The target was the capsid maturation protease of Moabitevirus. Its binding site comprised strands and neighbouring loops that mixed hydrophobic and acidic side chains, along with a lysine-bearing helical stretch.

Target sequence: MSEHSRVVNEDGTITIFVSKLGVPSKIDGRIYNASEEVIDKFTKDNIGKVVGTFGHPDMTGFVDVADYFKRLEAKDLFNSIGILVDANLKVDEPYLVIEPSKRLKKMVDDNVPFGLGIRAIVIAHSLESNNVLTIEKLIGYDVVTK

Starting antibody Fv: VH: QVQLQESGPGLVKPSETLSLTCTVSGFSVSGFYNHWVRQAPGKGLEWLGVIYTSGLTIYNTPFTSRLTISVDTSKNQFSLKLSSVTAADTAVYYCARQYFGALDHWGQGTLVTVSS VL: EIVLTQSPDFQSVTPKEKVTITCRASQSVVDYLHWYQQKPDQSPKLLIKHADELESGIPSRFSGSGSGTDFTLTINSLEAEDAATYYCQQTLEYPFTFGQGTKLEIK

The two are predicted to dock like this:
């Protein structure tokens, strides 16, 4: 179950409901805790900008911490899902409003199942058996399938 | 049918505030992102800014200190105020609505002349 | 800021000919590139959205192509009524920007 509900708005934007922070994610089952400051900064910094990509960046084989963050922050315009036009991550049914790319619009029009996975810099605590993460920086949301 | 119509004074004195209103019909002003674009005589199109359905505004860089875009949902209108105008602000001003990223409907435009 | 450069600035063409106008972006705009037609003393009219999607009500002689940085508007059999100035616009990132325009005249 890796699918989120969505609504095509009258202006051609798409509202996509996402997993609530602080509870197990519908996409990967992990708990992503975020302060209000982290959420507010994400919205402030990303309105009018690319929100994410189709698929997460490939993090396998990263060579150091700088490379890891460089890959997380990378902007891949050819693989863009769309531009963030609004977000509300502090409510019981959180959502993003996206001005879609042609590819995302086609996926939604064709009723292709997908969800939005969190892309973030996280602090991991006791992770060997623990799926609870603290978000230091929310970078965006990526289309994930399955 | 979707229509947008600009209105306001055609003549504004230097240093004063240019004020225009766009009245829309066939759609709700609060359901779409709405833009102001201008065109100086004999020149190309210049994007001024947008107002989102949330009320968020984004302005072109040279206008951030002088431009205000606002919405009046009860009148189905959105407005432009440009302060401290000079002759360089003489232009035809257009309002336009956004659909799927593009400006699919435009007003007919109104010429505003800045002259003493 | 993304600069859009159109070519040519001006073209005088014979009716029934094929016309090609180019728009080059200073950095990739993916497919967030739209085309407008502006006839003398009229407001702009949307022709093409997202590089190649013809707007409803626009004649099929108009077409668009391209992605990334290089885009083309084509008029496949020029009509007298197509005499106008044509603008490309990018909407990938703020500020939104227009090309400088291409004026077409009919011989």
């Amino acid at each position: 179950m890796s699918e989120h509900s969505r609504v095509v708005n009258e202006d051609g934007t798409i509202t996509i409901f996402v997993s609530k922070l602080g509870v197990p994610s519908k996409i990967d089952g992990r708990i992503y805790n975020a302060s209000e400051e982290v959420i507010d900064k994400f919205t402030k910094d990303n309105i009018g900008k690319v929100v994410g990509t189709f698929g997460h960046p490939d993090m396998t084989g990263f060579v150091d911490v700088a490379d890891y963050f460089k890959r997380l922050e990378a902007k891949d315009l050819f693989n863009s899902i769309g531009i963030l036009v609004d977000a509300n991550l502090k409510v019981d049914e959180p959502y993003l409003v996206i001005e879609p790319s042609k590819r995302l619009k086609k996926m939604v029009d064709d009723n292709v199942p997908f969800g939005l996975g969190i892309r973030a810099i996280v602090i991991a605590h006791s992770l060997e058996s623990n799926n609870v993460l603290t978000i230091e920086k929310l970078i965006g949301y990526d289309v994930v399938t399955k | 049918q979707v229509q947008l119509q600009e209105s306001g004074p055609g003549l504004v004195k230097p240093s004063e505030t240019l004020s225009l209103t766009c009245t829309v019909s066939g759609f709700s002003v609060s359901g779409f992102y709405n833009h102001w674009v201008r065109q100086a005589p004999g020149k190309g199109l210049e994007w001024l800014g947008v107002i989102y359905t949330s009320g968020l505004t984004i302005y072109n860089t040279p206008f951030t200190s002088r431009l205000t875009i606002s919405v009046d949902t009860s009148k189905n209108q959105f407005s432009l105020k440009l302060s401290s105008v000079t002759a360089a602000d003489t232009a035809v001003y257009y309002c336009a609505r956004q659909y799927f990223g593009a400006l699919d409907h435009w007003g007919q435009g109104t010429l505003v002349t800045v002259s003493s | 800021e993304i600069v859009l450069t159109q070519s040519p600035d001006f073209q005088s063409v014979t009716p029934k000919e094929k016309v090609t106008i180019t728009c080059r972006a200073s950095q990739s705009v993916v497919d967030y590139l739209h085309w407008y037609q502006q006839k003398p003393d009229q407001s702009p009219k949307l022709l093409i959205k997202h590089a190649d999607e013809l707007e409803s009500g626009i004649p099929s002689r108009f077409s668009g192509s391209g992605s990334g940085t290089d885009f083309t508007l084509t008029i496949n059999s020029l009509e007298a009524e197509d005499a106008a100035t044509y603008y490309c616009q990018q909407t990938l990132e703020y500020p939104f920007t227009f090309g400088q325009g291409t004026k077409l005249e009919i011989k």

Binding was never measured, and all structures and effects described here were computed predictions. Numbering is sequential along each chain. Binder residues are marked heavy or light, and unmarked residues belong to the target.

At the start, heavy CDR-H3 met D11, G12, E99, P100 and K105, while heavy Y33 and heavy Y52 rested on V85. The light chain reached from L77 to K102. Each step was made on the working design, the best so far, and compared with it.

Step 1 combined light D31->N with light Y32->A, and the predicted effect was strongly negative. Light D31 had rested against K102, while light Y32 had contacted I83, P100 and S101 and hydrogen-bonded to the backbone from E99 to S101. The variant could not be placed reliably and was dropped. Alanine lacks both ring and hydroxyl, a likely cause, although the lost charge may also have mattered.

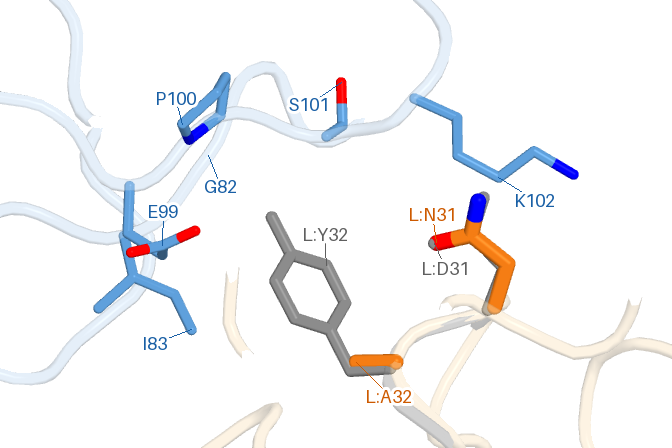
Light Y32->A and light D31->N are overlaid on the earlier pose near I83, E99 and K102, with old side chains gray, new ones orange and target residues blue. Each close-up shows one of several predicted models, with close polar atoms joined by dashes; the text follows the consensus of the predictions, so the two can differ.

In step 2, heavy S54->N and heavy F100->Y were predicted to strengthen binding. Heavy N54 grazed D86, where serine had made no stable contact. Heavy Y100 added a hydroxyl while preserving the backbone hydrogen bond with D11 and the packing against P100 and K105. Light L92 lost contact with L77. These small changes did not clearly explain the gain. Both substitutions entered the working design.

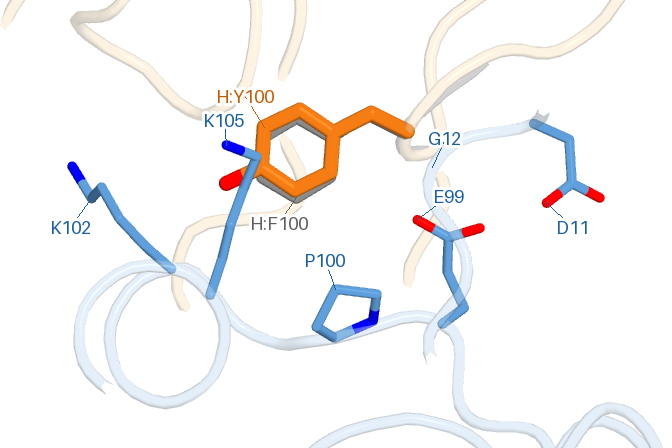
Heavy F100->Y is shown with D11, P100 and K105.

Light S28->I and light D52->Y, in step 3, were predicted to weaken binding greatly. Isoleucine turned a glancing approach to L77 and F78 into packing, and light L92 regained L77. In CDR-L2, tyrosine still touched and hydrogen-bonded to K102 but could not form the aspartate's salt bridge. Losing that charge pair plausibly outweighed the added hydrophobic contact, and neither substitution was kept.

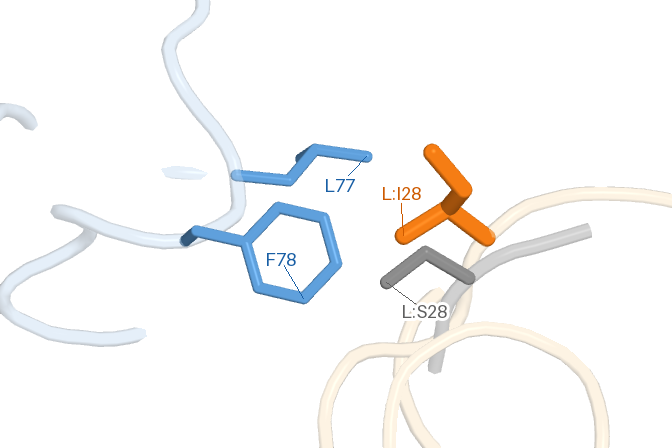
Light S28->I is shown beside L77 and F78.

For step 4, light D31->S with light Y94->Q, the predicted effect was negative. Light S31 still lay against K102, but without a charge to complement the lysine. Light Q94 lost the tyrosine's marginal contact with G48. Either loss could have contributed, and the working design stood.

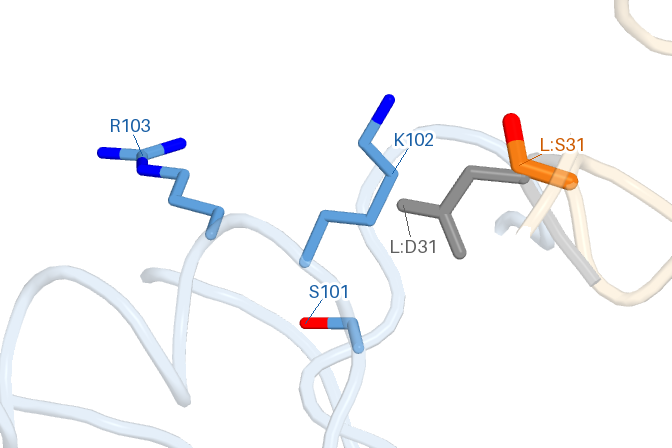
Light D31->S appears with S101, K102 and R103.

Step 5 paired heavy Y99->Q with light D52->Q and was predicted to weaken binding sharply. Heavy Y99 had covered E10, D11 and G12, and light D52 had paired with K102. No dependable binding arrangement emerged, perhaps because the glutamines supplied neither the aromatic surface nor the negative charge. The pair was discarded.

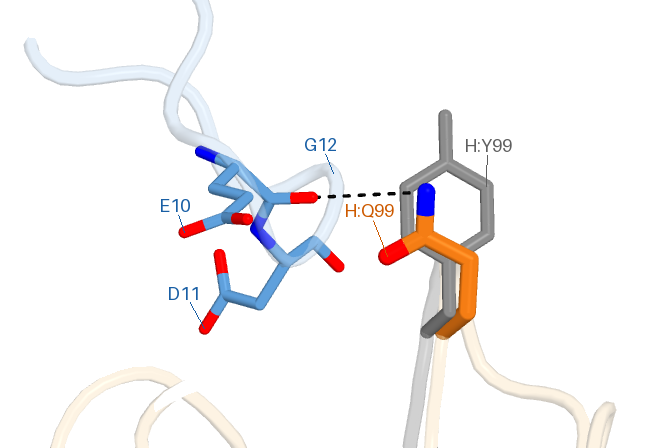
Heavy Y99->Q is drawn beside E10, D11 and G12.

Step 6 introduced light S28->D and light D52->R, with a strongly negative predicted effect. The variant's position on the target was uncertain. Judged from the earlier pose, arginine would replace the salt bridge to K102 with like-charge repulsion, while aspartate would bring a charge near the hydrophobic L77 and F78. Neither was retained.

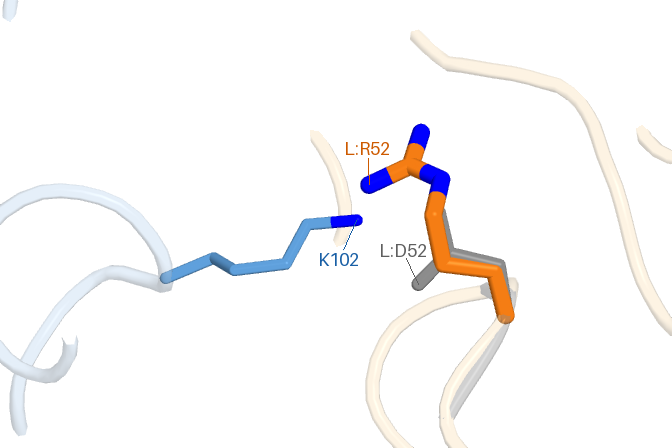
Light D52->R is overlaid on the earlier pose beside K102.

Heavy Y52->W and light D31->W followed in step 7 and were predicted to weaken binding severely. The original residues had contacted V85 and K102, respectively, but the variant gave no reliable complex and was set aside. The bulky indoles may have crowded these sites, and a negative charge near K102 was also lost.

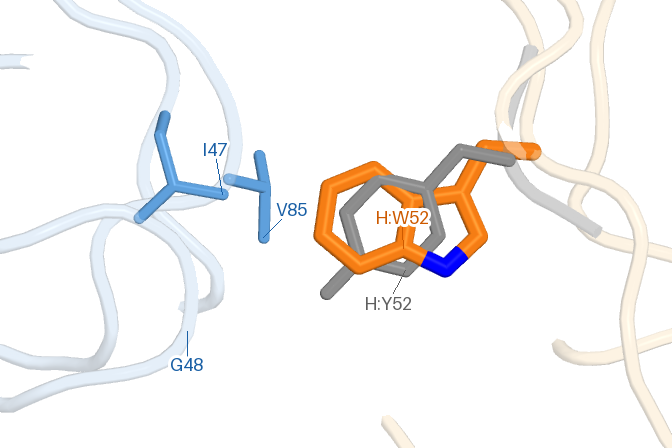
Heavy Y52->W is shown with I47, G48 and V85.

In step 8, heavy T53->R and heavy G101->R had a positive predicted effect. Heavy R101 kept the glycine's backbone hydrogen bond to E99 and added packing against I83 and E99, where a long, positive side chain would suit both neighbours. Neither threonine nor arginine at heavy position 53 made a persistent contact. This pointed to heavy R101, though its effect was not isolated. Both arginines were carried forward.

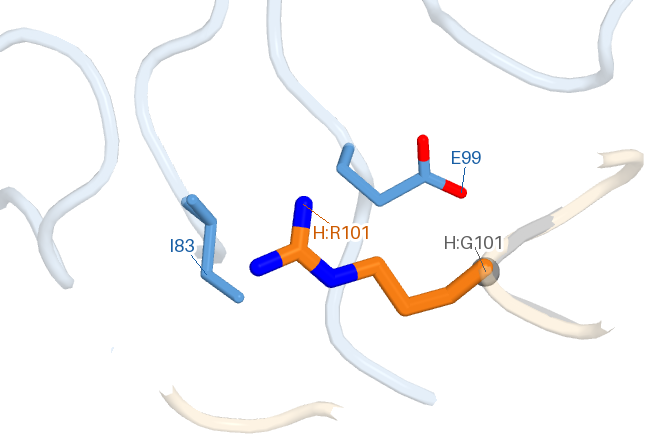
Heavy G101->R appears beside I83 and E99.

Step 9, heavy Y99->F with light T91->K, was predicted to weaken binding. Without the hydroxyl, heavy F99 held D11 and G12 but lost E10. Light K91 only brushed E99, as threonine had brushed I83, and heavy R101 lost its I83 contact and its backbone hydrogen bond to E99. A new salt bridge from heavy R53 to D11, and packing of heavy Y52 and heavy L56 against I47, apparently did not compensate. The working design was unchanged.

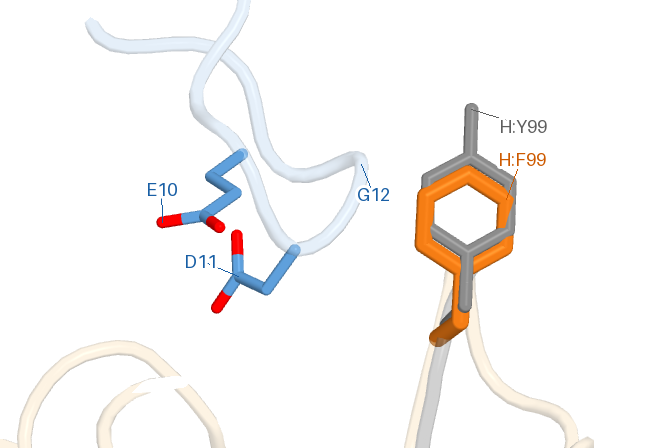
Heavy Y99->F is shown with E10, D11 and G12.

The predicted effect of step 10, heavy Y52->F with heavy R101->Y, was strongly negative. Heavy F52 kept V85 and added I47, while heavy Y101 reproduced the arginine's contacts with I83 and E99. Heavy Y99 lost E10, but contacts formed elsewhere with D11, D86 and F78. The contacts thus left the drop unexplained, although losing the positive charge near E99 or the hydroxyl of heavy Y52 might have mattered. Both substitutions were dropped.

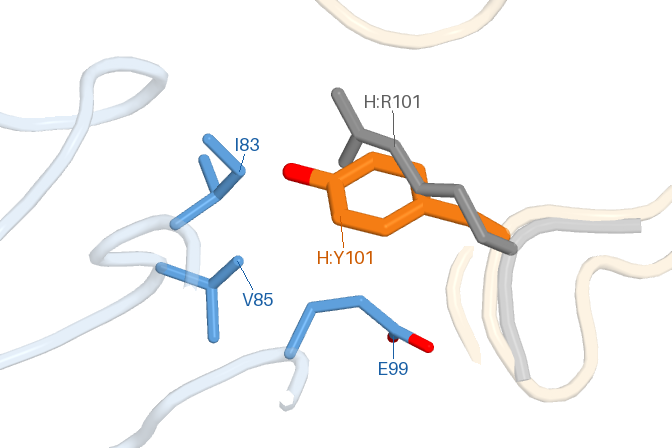
Heavy R101->Y is drawn with I83, V85 and E99.

Step 11 brought heavy Y52->L and light T91->W, which were predicted to weaken binding greatly. Leucine scarcely reached V85, and tryptophan made no lasting contact where threonine had skimmed I83. Although heavy Q98 gained a hydrogen bond to E99, reduced packing or a poorly accommodated indole may have cost more. Neither substitution was adopted.

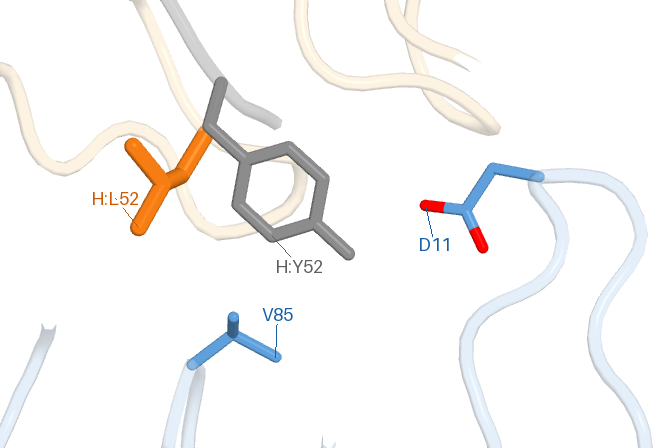
Heavy Y52->L is shown near D11 and V85.

With heavy Y99->N and light S28->I in step 12, the predicted effect was negative. The smaller asparagine only skirted E10, D11 and G12, whereas isoleucine again settled against L77 and F78. Heavy R53 gained polar contacts with D11 and T13, as did heavy Q98 with E99. Lost aromatic coverage seemed the likelier cause, and the working design was retained.

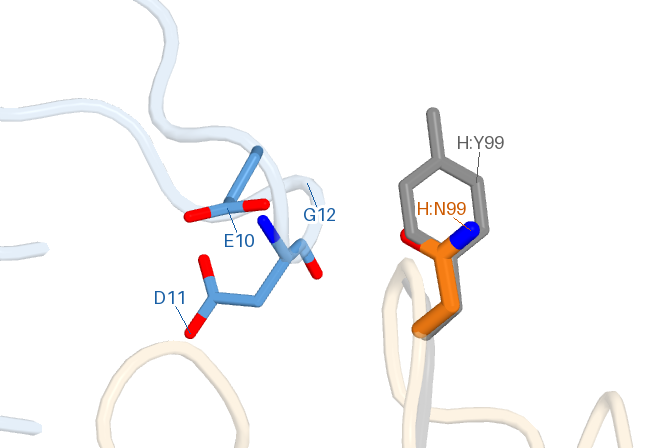
Heavy Y99->N appears with E10, D11 and G12.

Heavy F32->Y and heavy Y52->L, in step 13, were predicted to weaken binding. Heavy Y32 stayed against E10 and D11 and added a hydrogen bond to the E10 backbone, while heavy R53 engaged D11 and T13. Heavy L52, however, lost V85, again suggesting that leucine lacked the ring's reach. The pair was not kept.

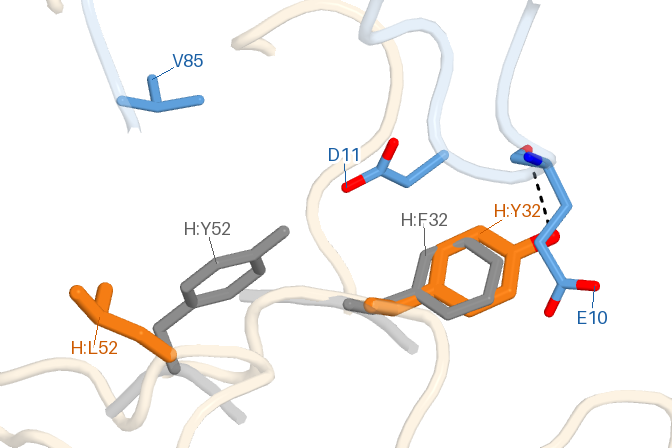
Heavy F32->Y and heavy Y52->L are shown with E10, D11 and V85.

Step 14 combined heavy Y33->R with heavy N54->P, and the predicted effect was positive. Heavy R33 preserved the packing against V85 and added a salt bridge to E99. Proline, like the asparagine before it, made no stable contact but may have reshaped CDR-H2: heavy R53 formed a salt bridge with D86, heavy Y52 reached D86, and heavy L56 met I47. These gains apparently outweighed heavy Y99 losing E10 and heavy R101 losing I83 and its backbone hydrogen bond to E99. Both substitutions were kept, with their separate shares unresolved.

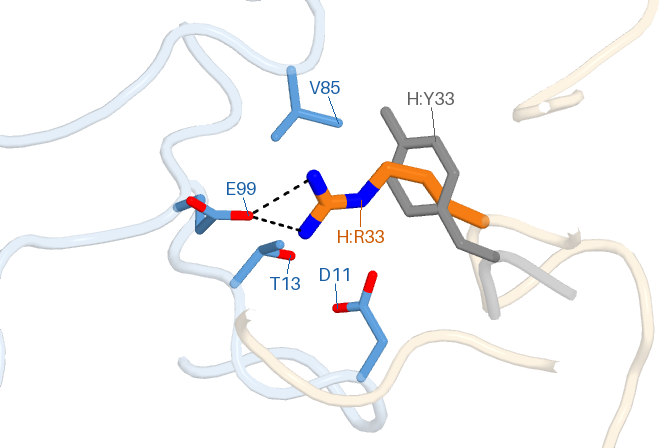
Heavy Y33->R is drawn with D11, T13, V85 and E99.

The best design overall carried heavy Y33->R, heavy T53->R, heavy S54->P (by way of asparagine), heavy F100->Y and heavy G101->R, with the light chain unchanged. Together these were predicted to strengthen binding greatly over the start, and the interface was modelled with confidence.

Final Fv: VH: QVQLQESGPGLVKPSETLSLTCTVSGFSVSGFRNHWVRQAPGKGLEWLGVIYRPGLTIYNTPFTSRLTISVDTSKNQFSLKLSSVTAADTAVYYCARQYYRALDHWGQGTLVTVSS VL: EIVLTQSPDFQSVTPKEKVTITCRASQSVVDYLHWYQQKPDQSPKLLIKHADELESGIPSRFSGSGSGTDFTLTINSLEAEDAATYYCQQTLEYPFTFGQGTKLEIK

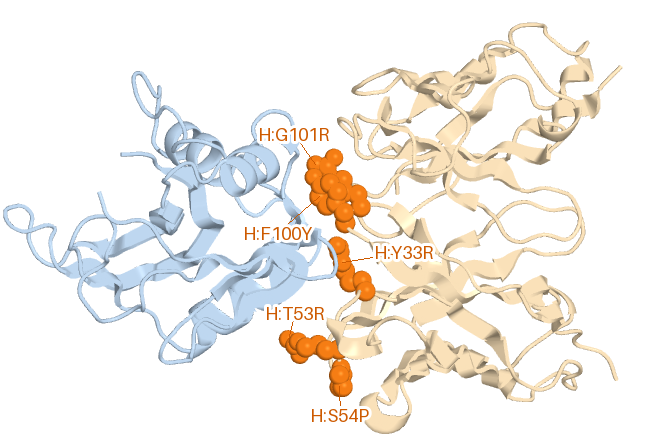
The whole final complex is shown with the target pale blue, the binder pale orange and side chains that differ from the start as orange spheres.

The predictions favored a binder that complemented the site's charges and covered the surrounding surface with rings. On the acidic side, this meant heavy R33 and heavy R101 at E99 and heavy R53 at D86, supported by a hydrogen bond from heavy Q98 to E99 and perhaps by the stiffness of heavy P54. On the basic side, it meant light D31 and light D52 paired with K102. The favored aromatics were heavy F32 and heavy Y99 around D11, heavy Y52 on V85, heavy Y100 against P100 and K105, and light Y32 on I83.

Because substitutions came in pairs, the lessons for single positions remained inferences. The predictions argued against removing or reversing the negative charges facing K102, truncating light Y32, replacing heavy Y52 or heavy Y99 even with another aromatic, exchanging heavy R101 for tyrosine, and enlarging light T91. Extra hydrophobic contact with L77 and F78 did not make up for a lost salt bridge to K102 or a lost ring beside D11.